Mutating a minibinder against a bacterial superfamily II helicase

The target was a bacterial protein classed among the DNA or RNA helicases of superfamily II, possibly a single domain of it.

Target sequence: MPNDKAFGNVIYSYSRAEAIADGVLVDVTEQAKATGFKLPTVVTDNLYHHYIEPPAGLAGEGQSVTGRLHDLLTLALFAAKRAVNSDRVYFKVAFLMTPGHTETVEVIAHIGPGDSAEPVLTIMLPEDD

Starting minibinder sequence: QSYWQLWRRLPEEVKRRILRLIRKILGGGEDEEEAEESFRRLFRAAIRNPRRALEEFARRLAQ

Co-folded model of the target and the binder:
């Protein structure tokens, strides 16, 4: 059995498919297609569960996984279109975290190879990089 | 080593030239499937021999 280790070591030791199966990466390819992306797309576990899933207490504030994910992917698309010859682009997203309070978060969209050397998109927090 | 790790270890200029070549393909009216196949080929060439790839990609961009 592998030793206990930081999540970072797991990401670097895993195939992308295994990372998705284990929930370390969340597959959002279908939502990305709806936004205009045609690449396989994932969001890191940290970004997804902290920001895409609405925090408790936002019932009645119109918050949903679908809406927050759409906002993220829309801004990622705009940022990627203005990226100049770089495999990563930084952009900011505002997320409602409690009634009346938003948090502005820096996010990275990274293009790189998947398990078959195909181009894939990974959306992550800077600490996930 | 995963392809992700191999990509991260490539020199930055090699990665930049790959992405520039992909944009050149897309700007020439080729579809996204052609861009995908080109990415695979360029990436595999780069991990095989980064120094040779750097020069080859520069030559292709100059055309």
């Amino acid at each position: 059995m592998p030793n206990d280790k930081a999540f970072g070591n797991v990401i670097y030791s895993y195939s992308r498919a295994e990372a998705i199966a284990d929930g370390v990466l969340v597959d959002v390819t279908e939502q990305a297609k709806a936004t205009g992306f045609k690449l396989p797309t994932v969001v890191t576990d940290n970004l997804y569960h902290h920001y895409i899933e609405p925090p408790a207490g936002l019932a009645g504030e119109g918050q949903s996984v679908t809406g927050r994910l759409h906002d993220l992917l829309t801004l990622a698309l705009f940022a990627a279109k203005r990226a100049v010859n770089s495999d990563r682009v930084y952009f900011k997203v505002a997320f409602l975290m409690t009634p009346g309070h938003t948090e502005t978060v820096e996010v990275i969209a990274h293009i790189g190879p998947g398990d078959s050397a195909e181009p894939v998109l990974t959306i992550m927090l800077p600490e996930d990089d | 080593q995963s392809y992700w790790q191999l990509w991260r270890r490539l020199p930055e200029e090699v990665k930049r030239r790959i992405l520039r070549l992909i944009r050149k393909i897309l700007g020439g009216g080729e579809d996204e499937e052609e861009a995908e196949e080109s990415f695979r080929r360029l990436f595999r060439a780069a991990i095989r021999n980064p120094r040779r790839a750097l020069e080859e990609f520069a030559r292709r961009l100059a055309q």

All structures and binding effects described here were computed, not measured.

Round 1 tried Glu32→Arg in the binder's third helix, and predicted affinity was lower. Glu32 had rested against the target's Lys38. Arginine kept that contact and added a hydrogen bond to the lysine's backbone, but it also put a positive charge beside another, which probably cost more than the bond returned.

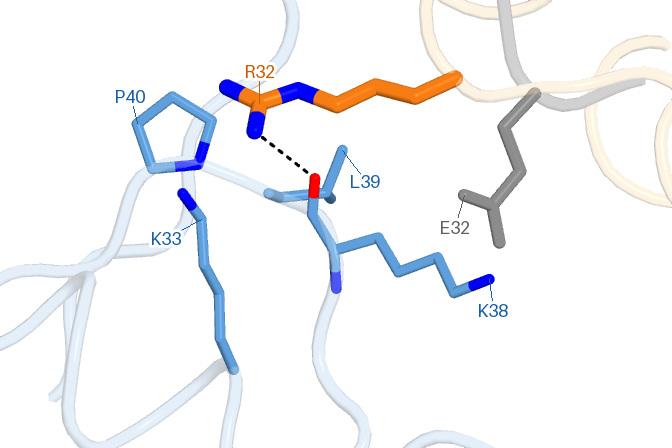
Glu32→Arg near target Lys38 and Leu39, with the old side chain in gray, the new one in orange and target residues in blue. These views use one predicted model apiece and draw its polar contacts as dashes; only those that persist from model to model count as bonds in the text.

In round 2, Trp7→Tyr in the first helix was predicted to be very harmful. The tryptophan had donated a hydrogen bond to the target's Asp87 and lain against Gly112 and Pro113. Tyrosine preserved all of this and also reached His110, so the contacts alone did not explain the loss. The broader indole ring may simply have covered this surface better.

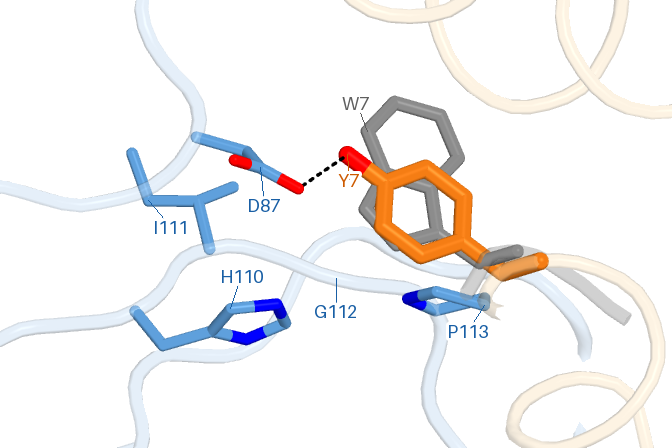
Trp7→Tyr with target Asp87, His110, Gly112 and Pro113.

Round 3 tested Phe39→Tyr in the third helix, which sharply lowered predicted affinity. Phenylalanine had sat against the target's Gly112, Pro113, Glu118 and Pro119. Tyrosine formed a hydrogen bond to the backbone of Ala117 but left Gly112 and Pro113. Elsewhere, the binder's Trp7 also lost Gly112, and its Lys15 lost a salt bridge to target Asp87. The site apparently could not take an extra hydroxyl without disturbing the surrounding interface.

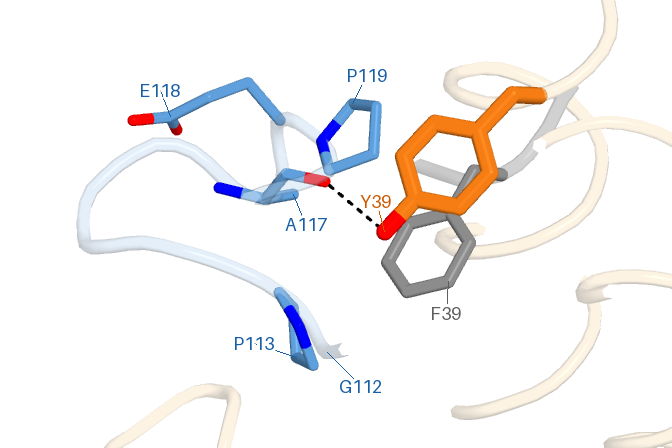
Phe39→Tyr among target Gly112, Pro113, Ala117, Glu118 and Pro119.

Arg40→Asn, in round 4, was predicted to be harmful. Both residues made a hydrogen bond to the backbone of the target's Ser116, but only the long arginine lay along Ala117 and Glu118. Its reach, and perhaps its positive charge near that glutamate, seemed to matter beyond the hydrogen bond.

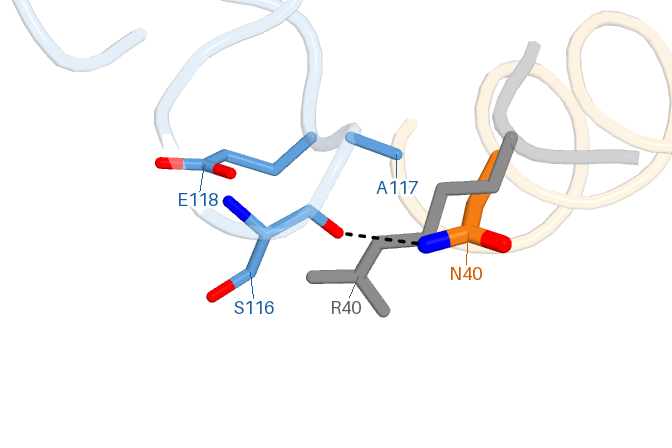
Arg40→Asn beside target Ser116, Ala117 and Glu118.

Round 5 made Leu19→Met in the second helix and left predicted affinity about the same. Methionine kept leucine's contacts with the target's Ser86, Asp87 and Ile111 and extended to Asn85. One medium-sized hydrophobic side chain seemed to serve as well as the other, and leucine stayed.

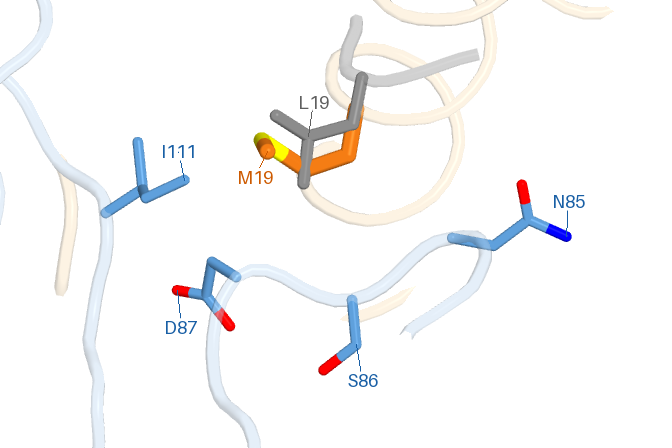
Leu19→Met with target Asn85, Ser86, Asp87 and Ile111.

With Arg20→Tyr in round 6, predicted affinity fell. Old and new side chains both touched only the target's Asn85, so the contacts offered no clear reason. A rigid aromatic ring may have suited this polar spot less than a flexible, charged chain.

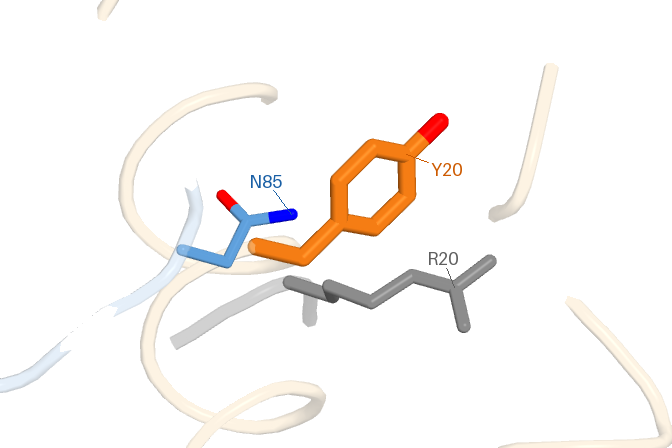
Arg20→Tyr next to target Asn85.

Round 7 introduced Arg40→Pro, and the prediction was that it did harm. Proline retained contact with the target's Ala117 but gave up Glu118 and the hydrogen bond to Ser116. The binder's Leu19 and Glu36 also lost touch with target Ile111 and Pro119, respectively. Like asparagine, proline lacked arginine's length and charge, and it may also have strained the helix.

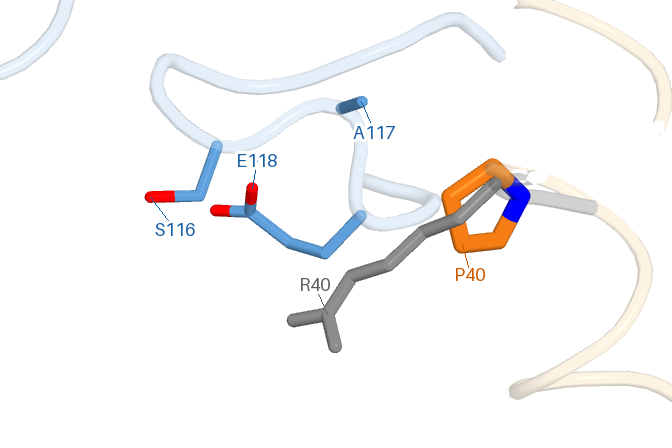
Arg40→Pro beside target Ser116, Ala117 and Glu118.

In round 8, Glu36→Val in the third helix was predicted to be helpful. The glutamate had lain against the target's Glu118 and Pro119, whereas valine touched only the proline. The likely benefit was that an acid was removed from beside another acid, leaving a small hydrophobic group against the proline ring. A salt bridge also appeared between binder Glu32 and target Lys38, but it had appeared in rounds 5 and 7 without any overall gain. This variant became the best design so far, and Val36 was carried forward.

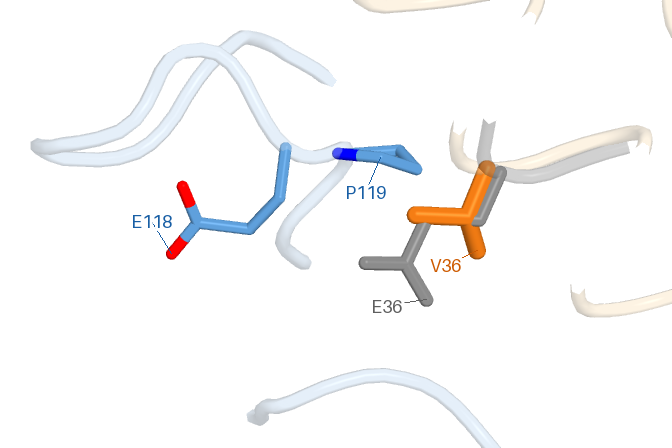
Glu36→Val facing target Glu118 and Pro119.

Round 9 applied Phe39→Tyr to the Val36 design, and predicted affinity was far lower. This time tyrosine held on to the target's Pro113, Glu118 and Pro119, but both it and the binder's Trp7 again lost Gly112. Glycine has no side chain and lets a ring approach the backbone closely, and the hydroxyl may have prevented that close fit.

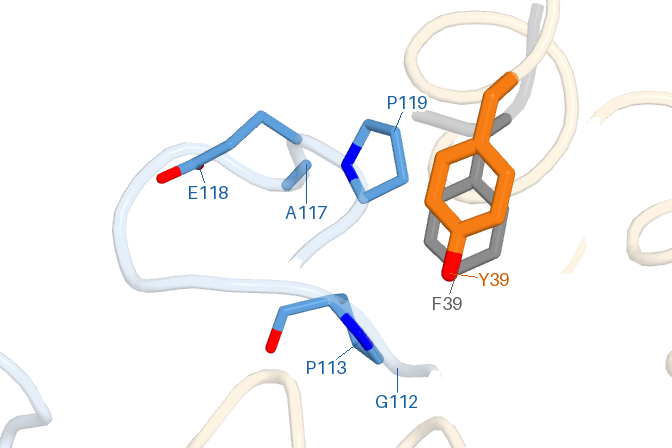
Phe39→Tyr in the Val36 design, with target Gly112, Pro113, Glu118 and Pro119.

Phe39→Arg followed in round 10 and was predicted to be severely harmful. The variant could not be placed on the target reliably, so its contacts were unknown. A long, charged side chain was presumably a poor substitute for a nonpolar ring lying against the target's Gly112, Pro113 and Pro119.

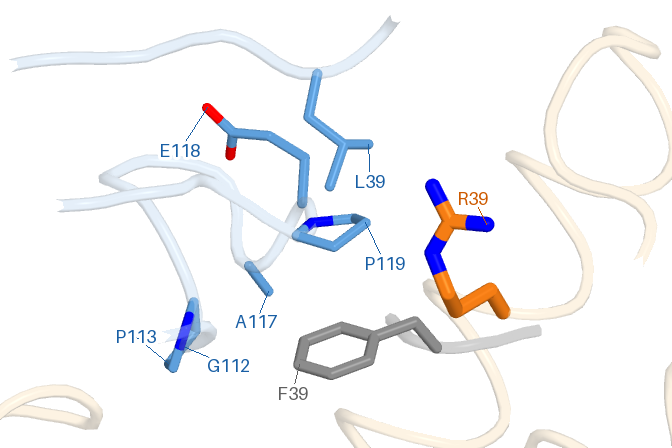
Phe39→Arg laid onto the earlier design's pose, with target Gly112, Pro113, Glu118 and Pro119.

Round 11 tried Gln5→Glu in the first helix, a mutation predicted to be harmless. Neither residue made lasting contact with the target. The binder's Arg8 was no longer close to the like charge of target Arg88, but this brought no evident benefit, and glutamine was retained.

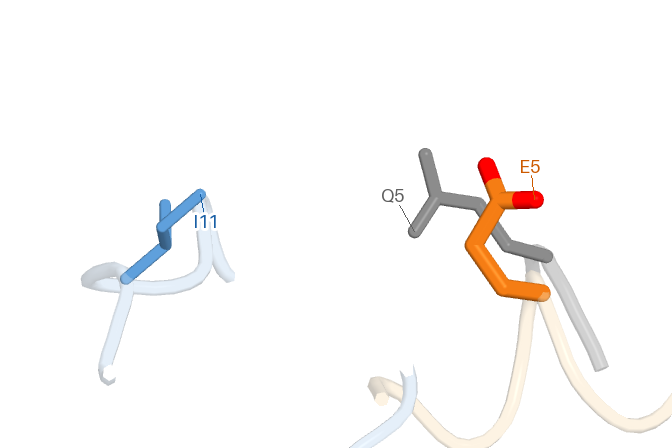
Gln5→Glu with target Ile11.

In round 12, Arg20→Glu made little difference to predicted affinity. Glutamate touched the target's Asn85 just as arginine had. Together with round 6, this suggested that the position accepted a flexible polar chain of either charge more readily than an aromatic ring. Arg20 remained.

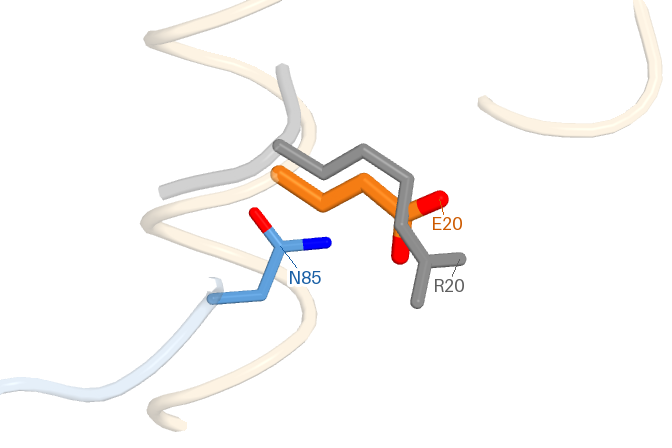
Arg20→Glu next to target Asn85.

Round 13 tested Trp4→Ala in the first helix, and predicted affinity was higher. Tryptophan had leaned on the target's His110, while alanine lost that contact and only grazed Pro113. The contacts did not account for the gain. The bulky ring may have hindered the seating of the helix, or alanine may have stabilized the helix itself. The design with Ala4 and Val36 became the best design so far.

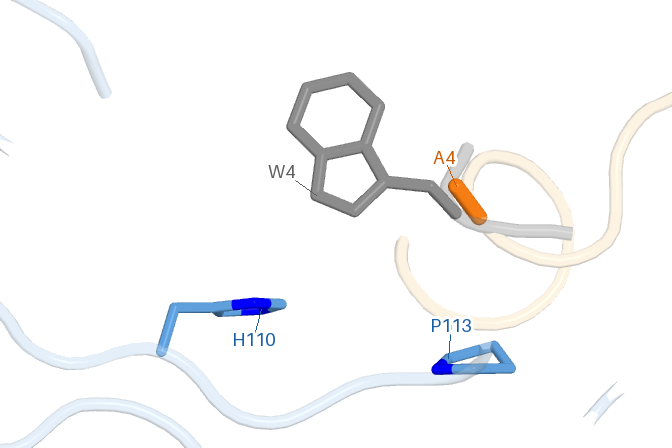
Trp4→Ala near target His110 and Pro113.

Ser2→Val, in round 14, lowered predicted affinity. Serine, in the loop before the first helix, had no consistent contact with the target. Valine brushed the target's Ser13, and the binder's Gln1 gained a backbone hydrogen bond to target Tyr14, so no lost contact explained the result. Serine often caps the start of a helix, which valine cannot do, and the cost may have lain within the binder.

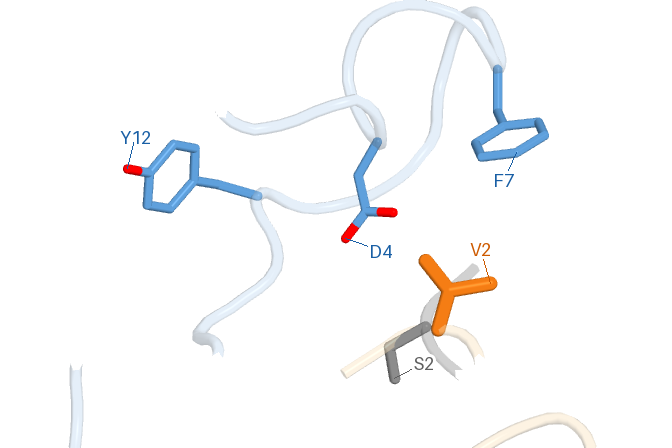
Ser2→Val with target Asp4, Phe7 and Tyr12.

Round 15 put Phe39→Tyr into the design with Ala4 and Val36, where it was predicted to be strongly harmful. Tyrosine kept only the target's Glu118 and Pro119. The binder's Trp7 lost Gly112, and the salt bridge from its Lys15 to target Asp87 disappeared. New contacts from binder Ile22 and Arg23 did not compensate. In all three backgrounds, tyrosine had cost both aromatic residues their contact with Gly112, making that a likely cause.

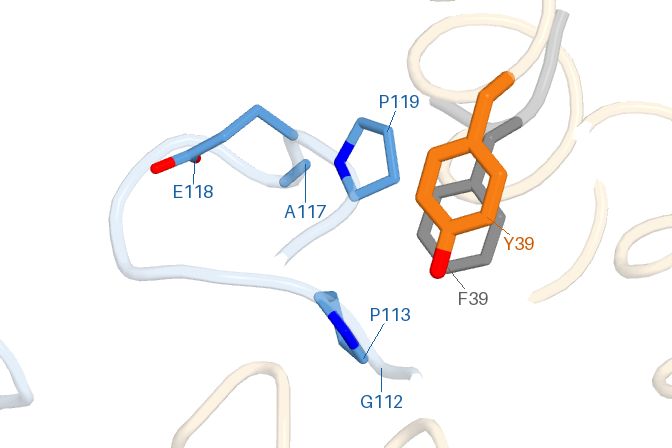
Phe39→Tyr in the Ala4 and Val36 design, with target Gly112, Pro113, Glu118 and Pro119.

Round 16 made Trp7→Tyr in the same design, and predicted affinity dropped steeply. Tyrosine kept the hydrogen bond to the target's Asp87 and the contact with Pro113, but Gly112 was lost, as was the salt bridge from binder Lys15 to Asp87. Since tyrosine had fared just as poorly in round 2 with those contacts intact, the size and shape of the indole seemed the better explanation.

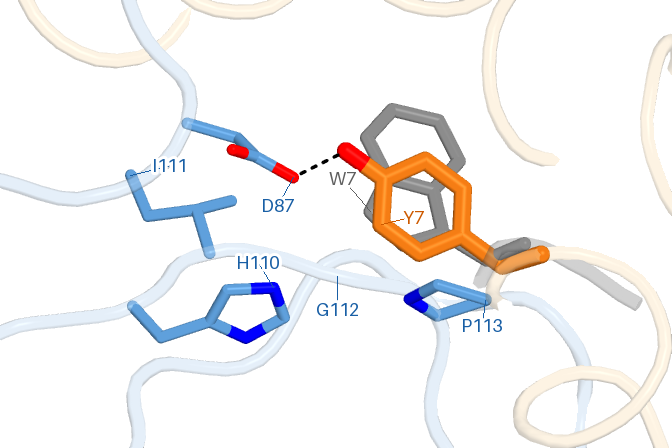
Trp7→Tyr in the Ala4 and Val36 design, with target Asp87, Gly112 and Pro113.

In round 17, Phe43→Leu in the third helix was predicted to be harmless. Leucine covered the target's Pro113 and Ala117 as phenylalanine had, although the binder's Tyr3 lost contact with target Asp115. An aromatic ring did not appear essential here, but with nothing gained, Phe43 stayed.

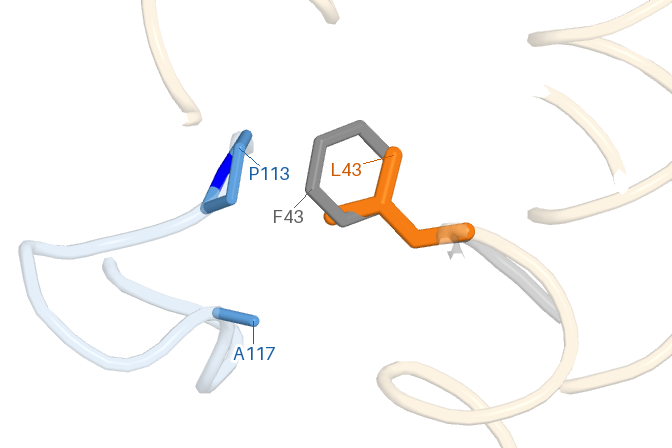
Phe43→Leu against target Pro113 and Ala117.

Round 18 tried Phe43→Met, which gave lower predicted affinity. Methionine also touched the target's Pro113 and Ala117, but the binder's Arg40 lost its hydrogen bond to target Ser116, and its Arg20 left target Asn85. New contacts from binder Ile22, Ile25 and Leu26 did not make up the difference. The slender, flexible methionine may have positioned the helix less firmly than phenylalanine or branched leucine.

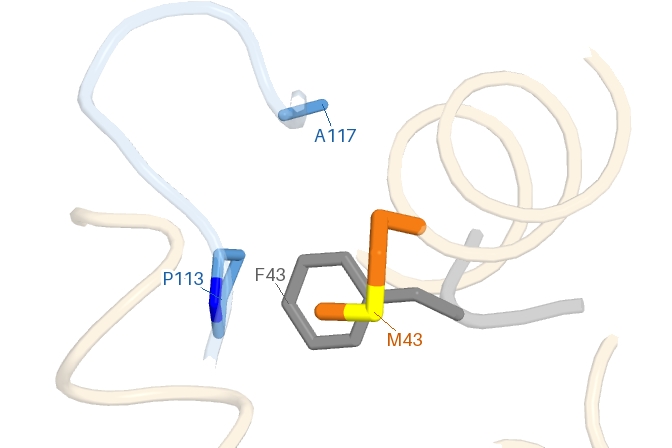
Phe43→Met against target Pro113 and Ala117.

The best design overall carried Trp4→Ala + Glu36→Val. Its predicted affinity was higher than that of the starting design, and its interface was modelled with confidence.

Final sequence: QSYAQLWRRLPEEVKRRILRLIRKILGGGEDEEEAVESFRRLFRAAIRNPRRALEEFARRLAQ

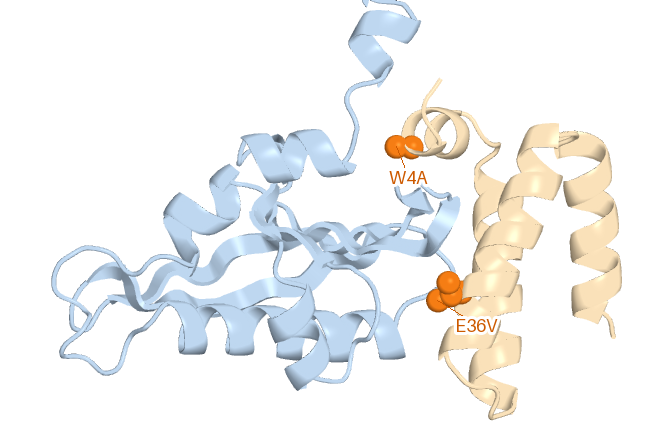
The final complex, with the target in pale blue, the binder in pale orange and the side chains changed by Trp4→Ala + Glu36→Val as orange spheres.

The predictions favored a binder built around close aromatic packing on the target's Gly112 and Pro113. This called for tryptophan at binder position 7, which also bonded to target Asp87, and phenylalanine at 39, which also covered Pro119. Around them, the models favored a long arginine at 40 along target Ser116 to Glu118, a small hydrophobic valine at 36 against Pro119, phenylalanine or leucine at 43, and leucine or methionine at 19. Position 4 did better with alanine than tryptophan, and position 20 accepted arginine or glutamate. The binder's Tyr3, Lys15 and Arg23 also contacted the target but were never varied.

The predictions argued most strongly against tyrosine at binder position 7 or 39 and arginine at 39. They also disfavored an acid at 36 beside target Glu118, arginine at 32 beside target Lys38, asparagine or proline at 40, tyrosine at 20, methionine at 43 and valine at 2. In these models, fit and compatible charge appeared to count for more than added contacts.